The starting design was a 126-residue nanobody modelled against large ribosomal subunit protein bL9, with CDR2 and CDR3 making most of the contacts. All structures here, and the effects of every sequence change, were computed rather than measured.

Target sequence: MEVILKEDIETLGHRGDIVKVADGYGRNYLLPKKLAMEATAANKAVIEQMKASAVRRSAKEKAEAEQLVAQLDAVALVFERKVGDHDHLFGSVTSSDIAQQLEQQGFHIDRRKVQLEEPLKQTGEFLIPVKLHREVTAHVKVTVKGEETAA

Starting nanobody, numbered sequentially rather than by an antibody scheme: QVQLVESGGGLVQAGGSLRLSCAASGRTLDIVATGWFRQAPGKEREIVGAISSPGGHTYYADSVRGRVTISRDYAQNTVYLQMNSLKPEDTAVYYCAAATPGEWVRLSEASDYAYWGQGTQVTVSS

The predicted pose of the binder on its target:
């Protein structure tokens, strides 16, 4: 019998796939457990509507992210840290530090979207990627400079 | 693949002005920063300044601050370096460089730029 998967099933396929299964497996397991539905014309039409809706939602999310990019690309953040030899910081600037500064400027950005695999450990001016969507990335200017100290 | 071509170099007297151009071609939408570097005879290559894309943040080395301006023409995919009040110490080969998407970019660090032009000679006479 043909069924439409309602969930990803490792041995069968992905959510929304139409697959052929043994009649007993479909009738006594997949359908009663609501892991799949019969591949009727009505059910196939529902799945196509769901796929179209998901495409529209993803396009809306991308458009919203693109609008935010222009604002984030204009952002410049400044951090002061204690500096040792060769412009090396005693501390660092982390993705959490960057997210916190963005929050203070009114940008609600999850720190995991700040593409900083390792903390910044030296002075300089940096472009830090902020991934807003799989296809949309902003670049925030981050300046890290040494603290001024009195002799 | 990005290609960069510098132009506008030449001989100029001290106190004069010069505008260098960096024309980009290929995958120019991948450029996140364009930097200008220079190398004088017997010296290491050094940053002059950089501009981010599309944000337009500029960075200038202290040795040229107040004397140079970086600007961009989106329609021609060209970045300009306007240099004023030129000194004999500004004599060097000037290179244009481009950084592309990836991890973060340190604007002053030459190794963070993936693509480089051939360079254009600037000579400032006393």
């Amino acid at each position: 019998m043909e069924v439409i998967l309602k969930e990803d099933i490792e041995t069968l396929g992905h959510r929304g796939d139409i697959v052929k299964v043994a009649d007993g497996y479909g009738r006594n397991y997949l359908l009663p457990k609501k892991l799949a539905m019969e591949a009727t014309a009505a059910n196939k039409a529902v799945i196509e509507q769901m796929k179209a809706s998901a495409v529209r939602r993803s396009a809306k999310e991308k458009a919203e992210a693109e609008q935010l990019v222009a604002q984030l690309d204009a952002v410049a953040l400044v951090f002061e840290r204690k500096v040792g030899d060769h412009d090396h910081l005693f501390g660092s600037v982390t993705s959490s530090d960057i997210a916190q500064q963005l929050e203070q400027q009114g940008f609600h950005i999850d720190r995991r979207k700040v593409q900083l695999e390792e903390p910044l450990k030296q002075t300089g001016e940096f472009l830090i990627p902020v991934k807003l969507h799989r296809e949309v990335t902003a670049h925030v200017k981050v300046t890290v400079k040494g603290e001024e100290t009195a002799a | 693949q990005v290609q960069l071509v510098e132009s506008g170099g030449g001989l100029v007297q001290a106190g004069g002005s010069l505008r260098l151009s960096c024309a980009a071609s290929g995958r120019t939408l991948d450029i996140v920063a364009t930097g200008w570097f220079r190398q004088a005879p017997g010296k290491e290559r050094e940053i002059v300044g950089a501009i981010s894309s599309p944000g337009g943040h500029t960075y200038y080395a202290d040795s040229v601050r107040g004397r140079v301006t970086i600007s961009r023409d989106y329609a021609q995919n060209t970045v300009y370096l306007q240099m004023n009040s030129l000194k004999p110490e500004d004599t060097a080969v000037y290179y244009c460089a481009a950084a592309t998407p990836g991890e973060w970019v340190r604007l002053s660090e030459a190794s963070d730029y993936a693509y480089w032009g051939q360079g254009t000679q600037v000579t400032v006479s006393s």

CDR3 lay along a target strand, with the backbones of V105 and L107 hydrogen-bonded to those of target L127 and E125. W104 rested against a hydrophobic patch formed by target L116, L120, F126 and I128, while R106 hydrogen-bonded to target Q122 and the backbone of T123. In CDR2, H57 hydrogen-bonded to the backbone of target D73 and V75, and P54, S52 and Y59 met target D73, L127 and E125, respectively. From CDR1, V32 touched target H139. Each variant was made from the best design up to that point, called the working design, and compared with it.

S108D, in CDR3, was expected to hurt binding. Neither serine nor aspartate kept a steady contact with the target, but the neighbouring binder residue L107 lost its packing against target E125. The added negative charge may have been unwelcome near that glutamate, or may have shifted the loop. Serine stayed.

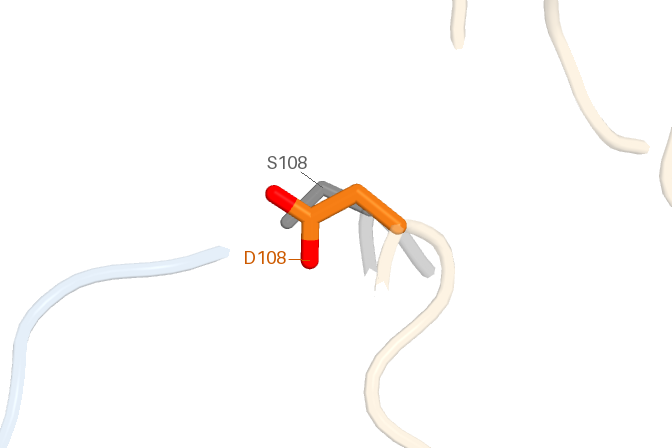
S108D, with the old side chain in gray and the new one in orange; target residues, blue in these close-ups, are too distant to appear here. In every panel, a dashed line is a polar contact in that particular model; the description keeps to bonds found in a majority of the models.

The CDR1 replacement V32I was expected to help. Both side chains lay against target H139, so the gain came without a new partner. Isoleucine's extra carbon may have covered the histidine ring a little more fully. This variant became the working design.

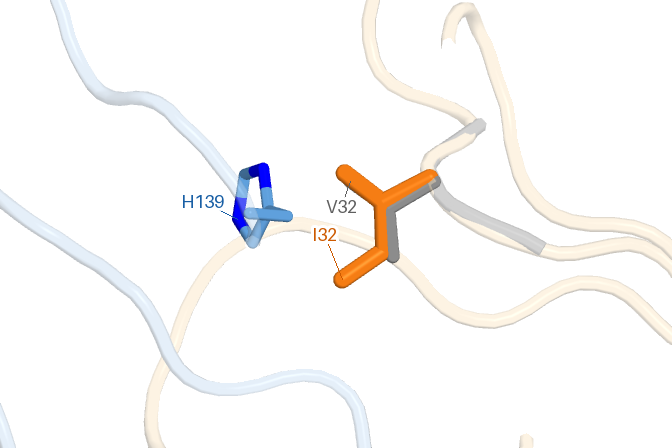
V32I beside target H139.

S52A/G102Y was expected to hurt a great deal. In CDR2, alanine kept the contact that serine had made with target L127. In CDR3, G102 had only grazed target P129, and tyrosine found no lasting partner. Losing the serine hydroxyl or the glycine's backbone freedom could have mattered, but the contacts did not explain so large a setback. Neither replacement was kept.

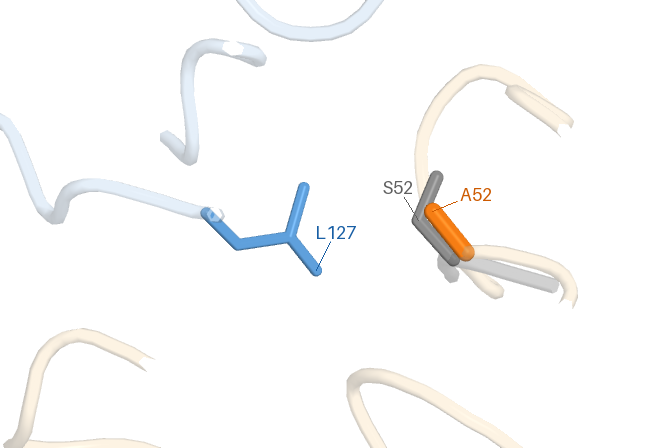
S52A beside target L127.

Y59N/R106F was also expected to do severe harm, and the variant could not be placed reliably on the target. Binder Y59 had lain against target E125, and R106 had combined hydrogen bonds to target Q122 and T123 with packing on F126. Asparagine offers much less surface than tyrosine, and a phenylalanine side chain cannot form those hydrogen bonds. Either loss might have been responsible, and both original residues remained.

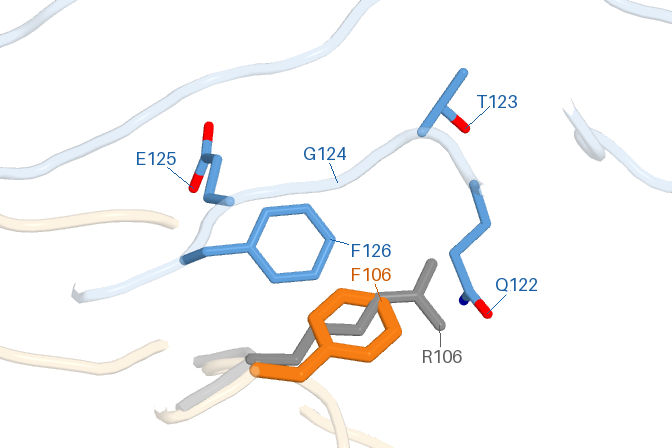
R106F with target Q122, T123, G124, E125 and F126.

For A33F/G102A, the expectation was again much weaker binding. A33 in CDR1 and G102 in CDR3 had been at the fringe of target L127 and P129, respectively, and with both enlarged no dependable binding arrangement emerged. A light contact does not guarantee spare room: the ring may have crowded the interface, or alanine may have restricted the loop. The pair was dropped.

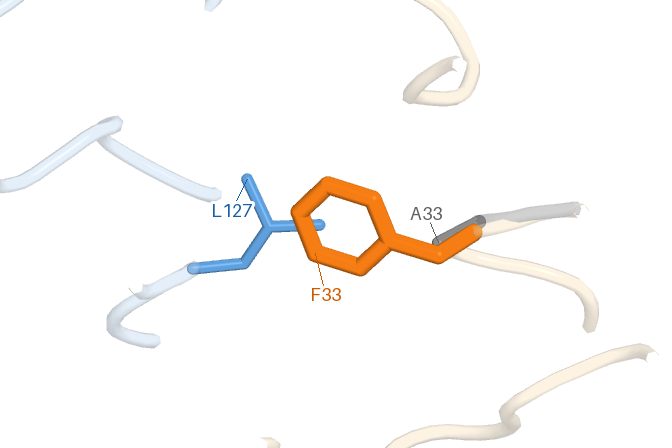
A33F near target L127, with the variant laid onto the earlier design's pose.

G102N on its own was expected to hurt. Glycine's faint contact with target P129 disappeared, and asparagine formed no stable one in its place. All three variants that replaced this glycine had now fared worse, although only this one isolated the position. Glycine can adopt backbone angles that other residues find difficult, which CDR3 may have needed here, and it was retained.

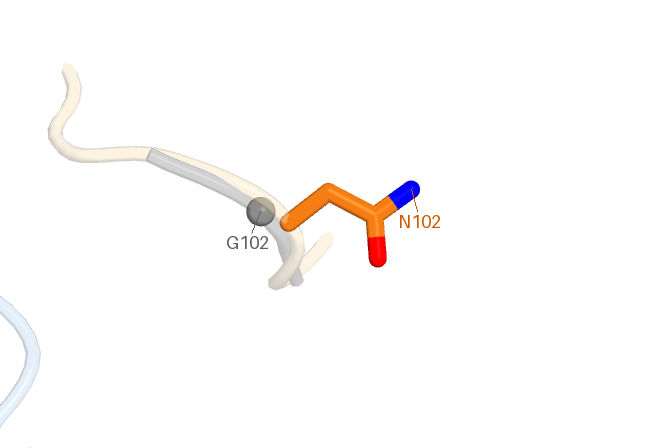
G102N, with no target residue close enough to be drawn.

W104I/V105R was expected to make little difference. The smaller isoleucine still reached target L116, F126 and I128, though no longer L120. Arginine preserved the backbone hydrogen bond to target L127, and binder P101 gained a contact with target H139. The patch apparently did not require a large aromatic ring, although opposing effects of the two replacements could have cancelled. The working design was unchanged.

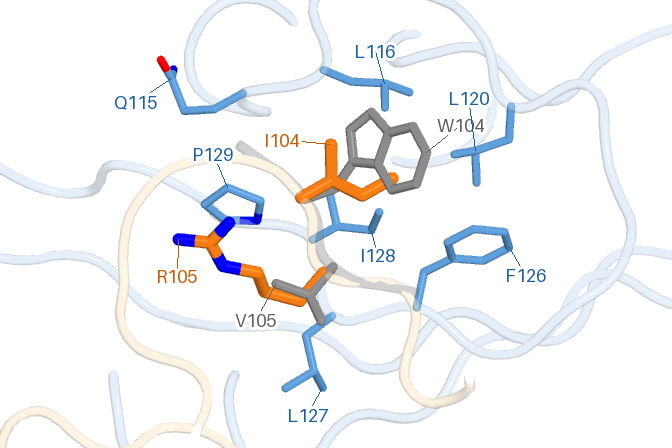
W104I/V105R with target Q115, L116, L120, F126, L127, I128 and P129.

V105L was likewise expected to leave binding about the same. Leucine kept the backbone hydrogen bond to target L127 and added packing against that residue, to no evident benefit. This suggested that position 105 contributed mainly through its backbone, which many side chains can support. Valine stayed in place.

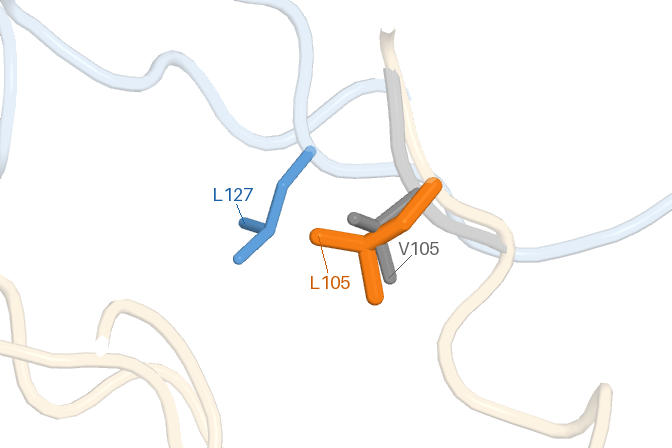
V105L beside target L127.

P54R/V105I was expected to help. In CDR2, proline had simply rested on target D73, whereas arginine formed a salt bridge with it and also reached V69 in the same helix. Isoleucine maintained the backbone bond to target L127 and packed against it. Since similar packing by leucine had brought no gain, the new charge pair was the likelier explanation, but the replacements were not separated. Both entered the working design.

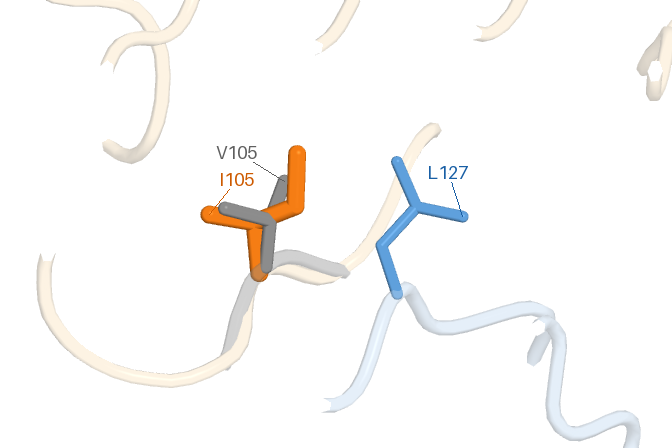
V105I beside target L127.

With R54P/R106L, the change was expected to hurt. Returning to proline removed the salt bridge to target D73 and the contact with V69. Leucine at 106 lay against target G124 and F126 but gave up the hydrogen bonds to Q122 and T123. Nonpolar contact apparently did not make up for the lost polar interactions, though the cost could not be divided between the two sites. Both arginines were kept.

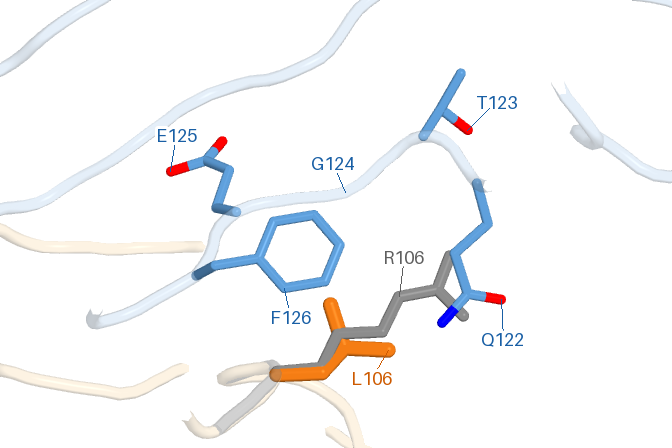
R106L with target Q122, T123, G124, E125 and F126.

No appreciable change in binding was expected from Y59R. Arginine lay against target E125 as tyrosine had, and added a salt bridge. An exposed charge pair may only repay the cost of shedding water and immobilising a flexible side chain, which could explain why this one brought no advantage. Tyrosine was retained.

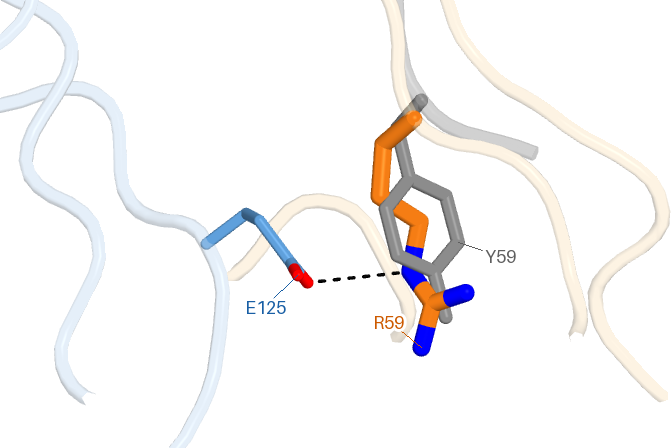
Y59R beside target E125.

W104D was expected to hurt badly. Tryptophan had covered target L116, L120, F126 and I128, and with aspartate the complex had no trustworthy modelled arrangement. A short, charged side chain is a poor match for such a surface, because it would have to give up water without finding a polar partner. The variant was discarded.

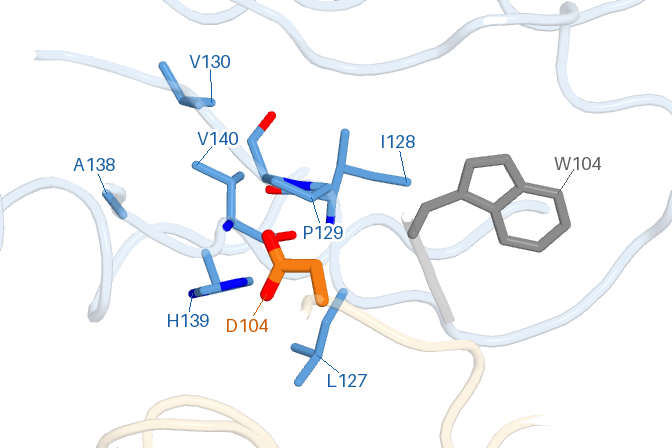
W104D laid onto the earlier design's pose, with target L127, I128, P129, V130, A138, H139 and V140.

The pair I32V/W104P was expected to help. Valine at 32 still touched target H139. Proline at 104 kept target L116 and I128, left L120 and F126, and picked up P129. Binder R106 gained packing against target Q122, while I105 lost its packing against L127. Because valine had earlier been the poorer choice at 32, proline was the more plausible source of the gain, perhaps by stiffening CDR3 just before the paired strand while remaining nonpolar. It was not tested alone, however, and both replacements were carried forward.

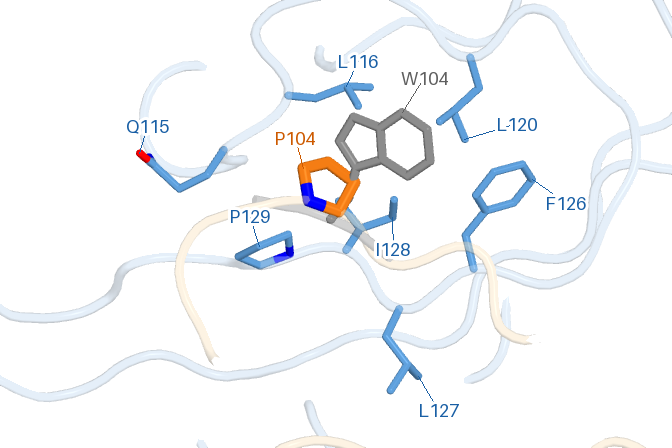
W104P with target Q115, L116, L120, F126, L127, I128 and P129.

H57G/P104H was expected to hurt. Glycine lost the hydrogen bonds that binder H57 had made to the backbone of target D73 and V75, along with its packing on A74 and K141. Histidine at 104 touched the same four target residues as tryptophan had, but lacked proline's rigidity and its contact with P129. Target K141 gained a hydrogen bond from the backbone of binder T58 and lost its contact with binder L107. Removal of the CDR2 anchor was a plausible cause, though position 104 may have contributed. The working design stood.

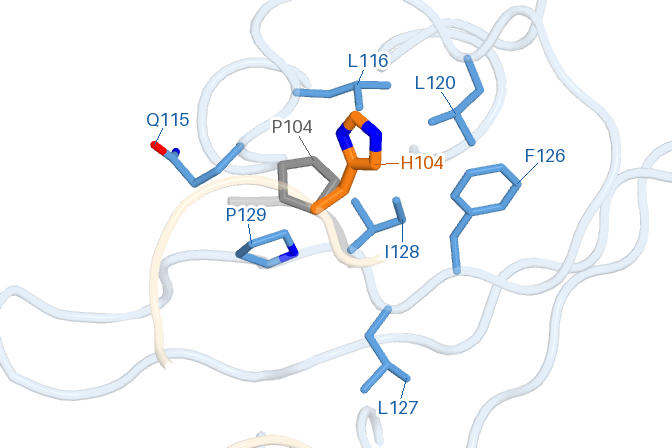
P104H with target Q115, L116, L120, F126, L127, I128 and P129.

P101H/I105V was expected to neither help nor hurt. Histidine at 101 only brushed target H139, as proline had, and valine preserved the backbone hydrogen bond to target L127. This fitted the view that the side chain at 105 mattered little. Neither replacement was adopted.

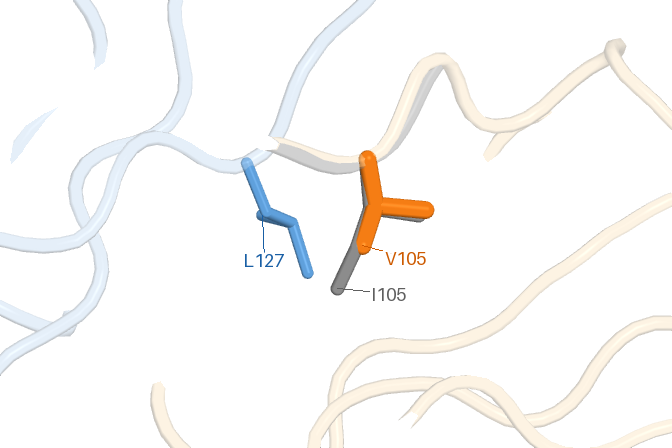
I105V beside target L127.

The best design overall came from the I32V/W104P variant and differed from the start by P54R/W104P/V105I, position 32 having returned to valine. It was expected to bind much better than the starting design, and its interface was predicted with confidence. In that complex, binder R54 paired with target D73 and also hydrogen-bonded to the backbone of T137.

Final sequence: QVQLVESGGGLVQAGGSLRLSCAASGRTLDIVATGWFRQAPGKEREIVGAISSRGGHTYYADSVRGRVTISRDYAQNTVYLQMNSLKPEDTAVYYCAAATPGEPIRLSEASDYAYWGQGTQVTVSS

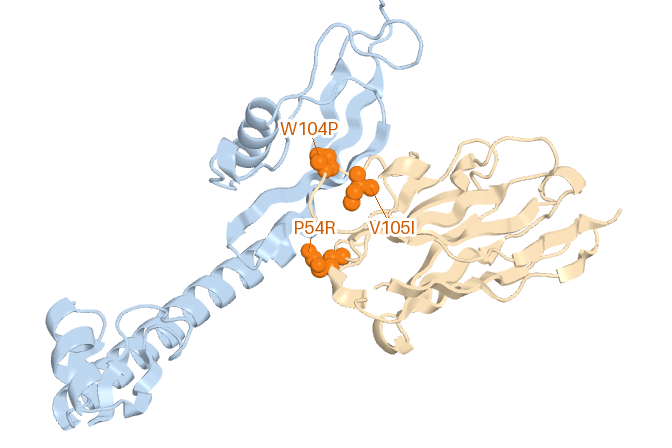
The whole final complex, with the target in pale blue, the binder in pale orange and the side chains that differ from the start as orange spheres.

For this target, the predictions favored a CDR3 whose backbone at 105 and 107 paired with target L127 and E125, with some freedom in the side chain at 105. They favored a nonpolar residue at binder position 104 against target L116 and I128, with proline in the best design, and glycine at 102. The preferred designs also carried three hydrogen-bonding side chains, each changed only in combination with another site: R54 at target D73, H57 at the backbone of target D73 and V75, and R106 toward target Q122 and T123. Valine or isoleucine at binder position 32 served against target H139, and tyrosine or arginine at 59 against target E125. The predictions argued against aspartate at binder position 104 or 108, against replacing G102 and, less certainly, against a bulky ring at 33 or a purely hydrophobic residue at 106.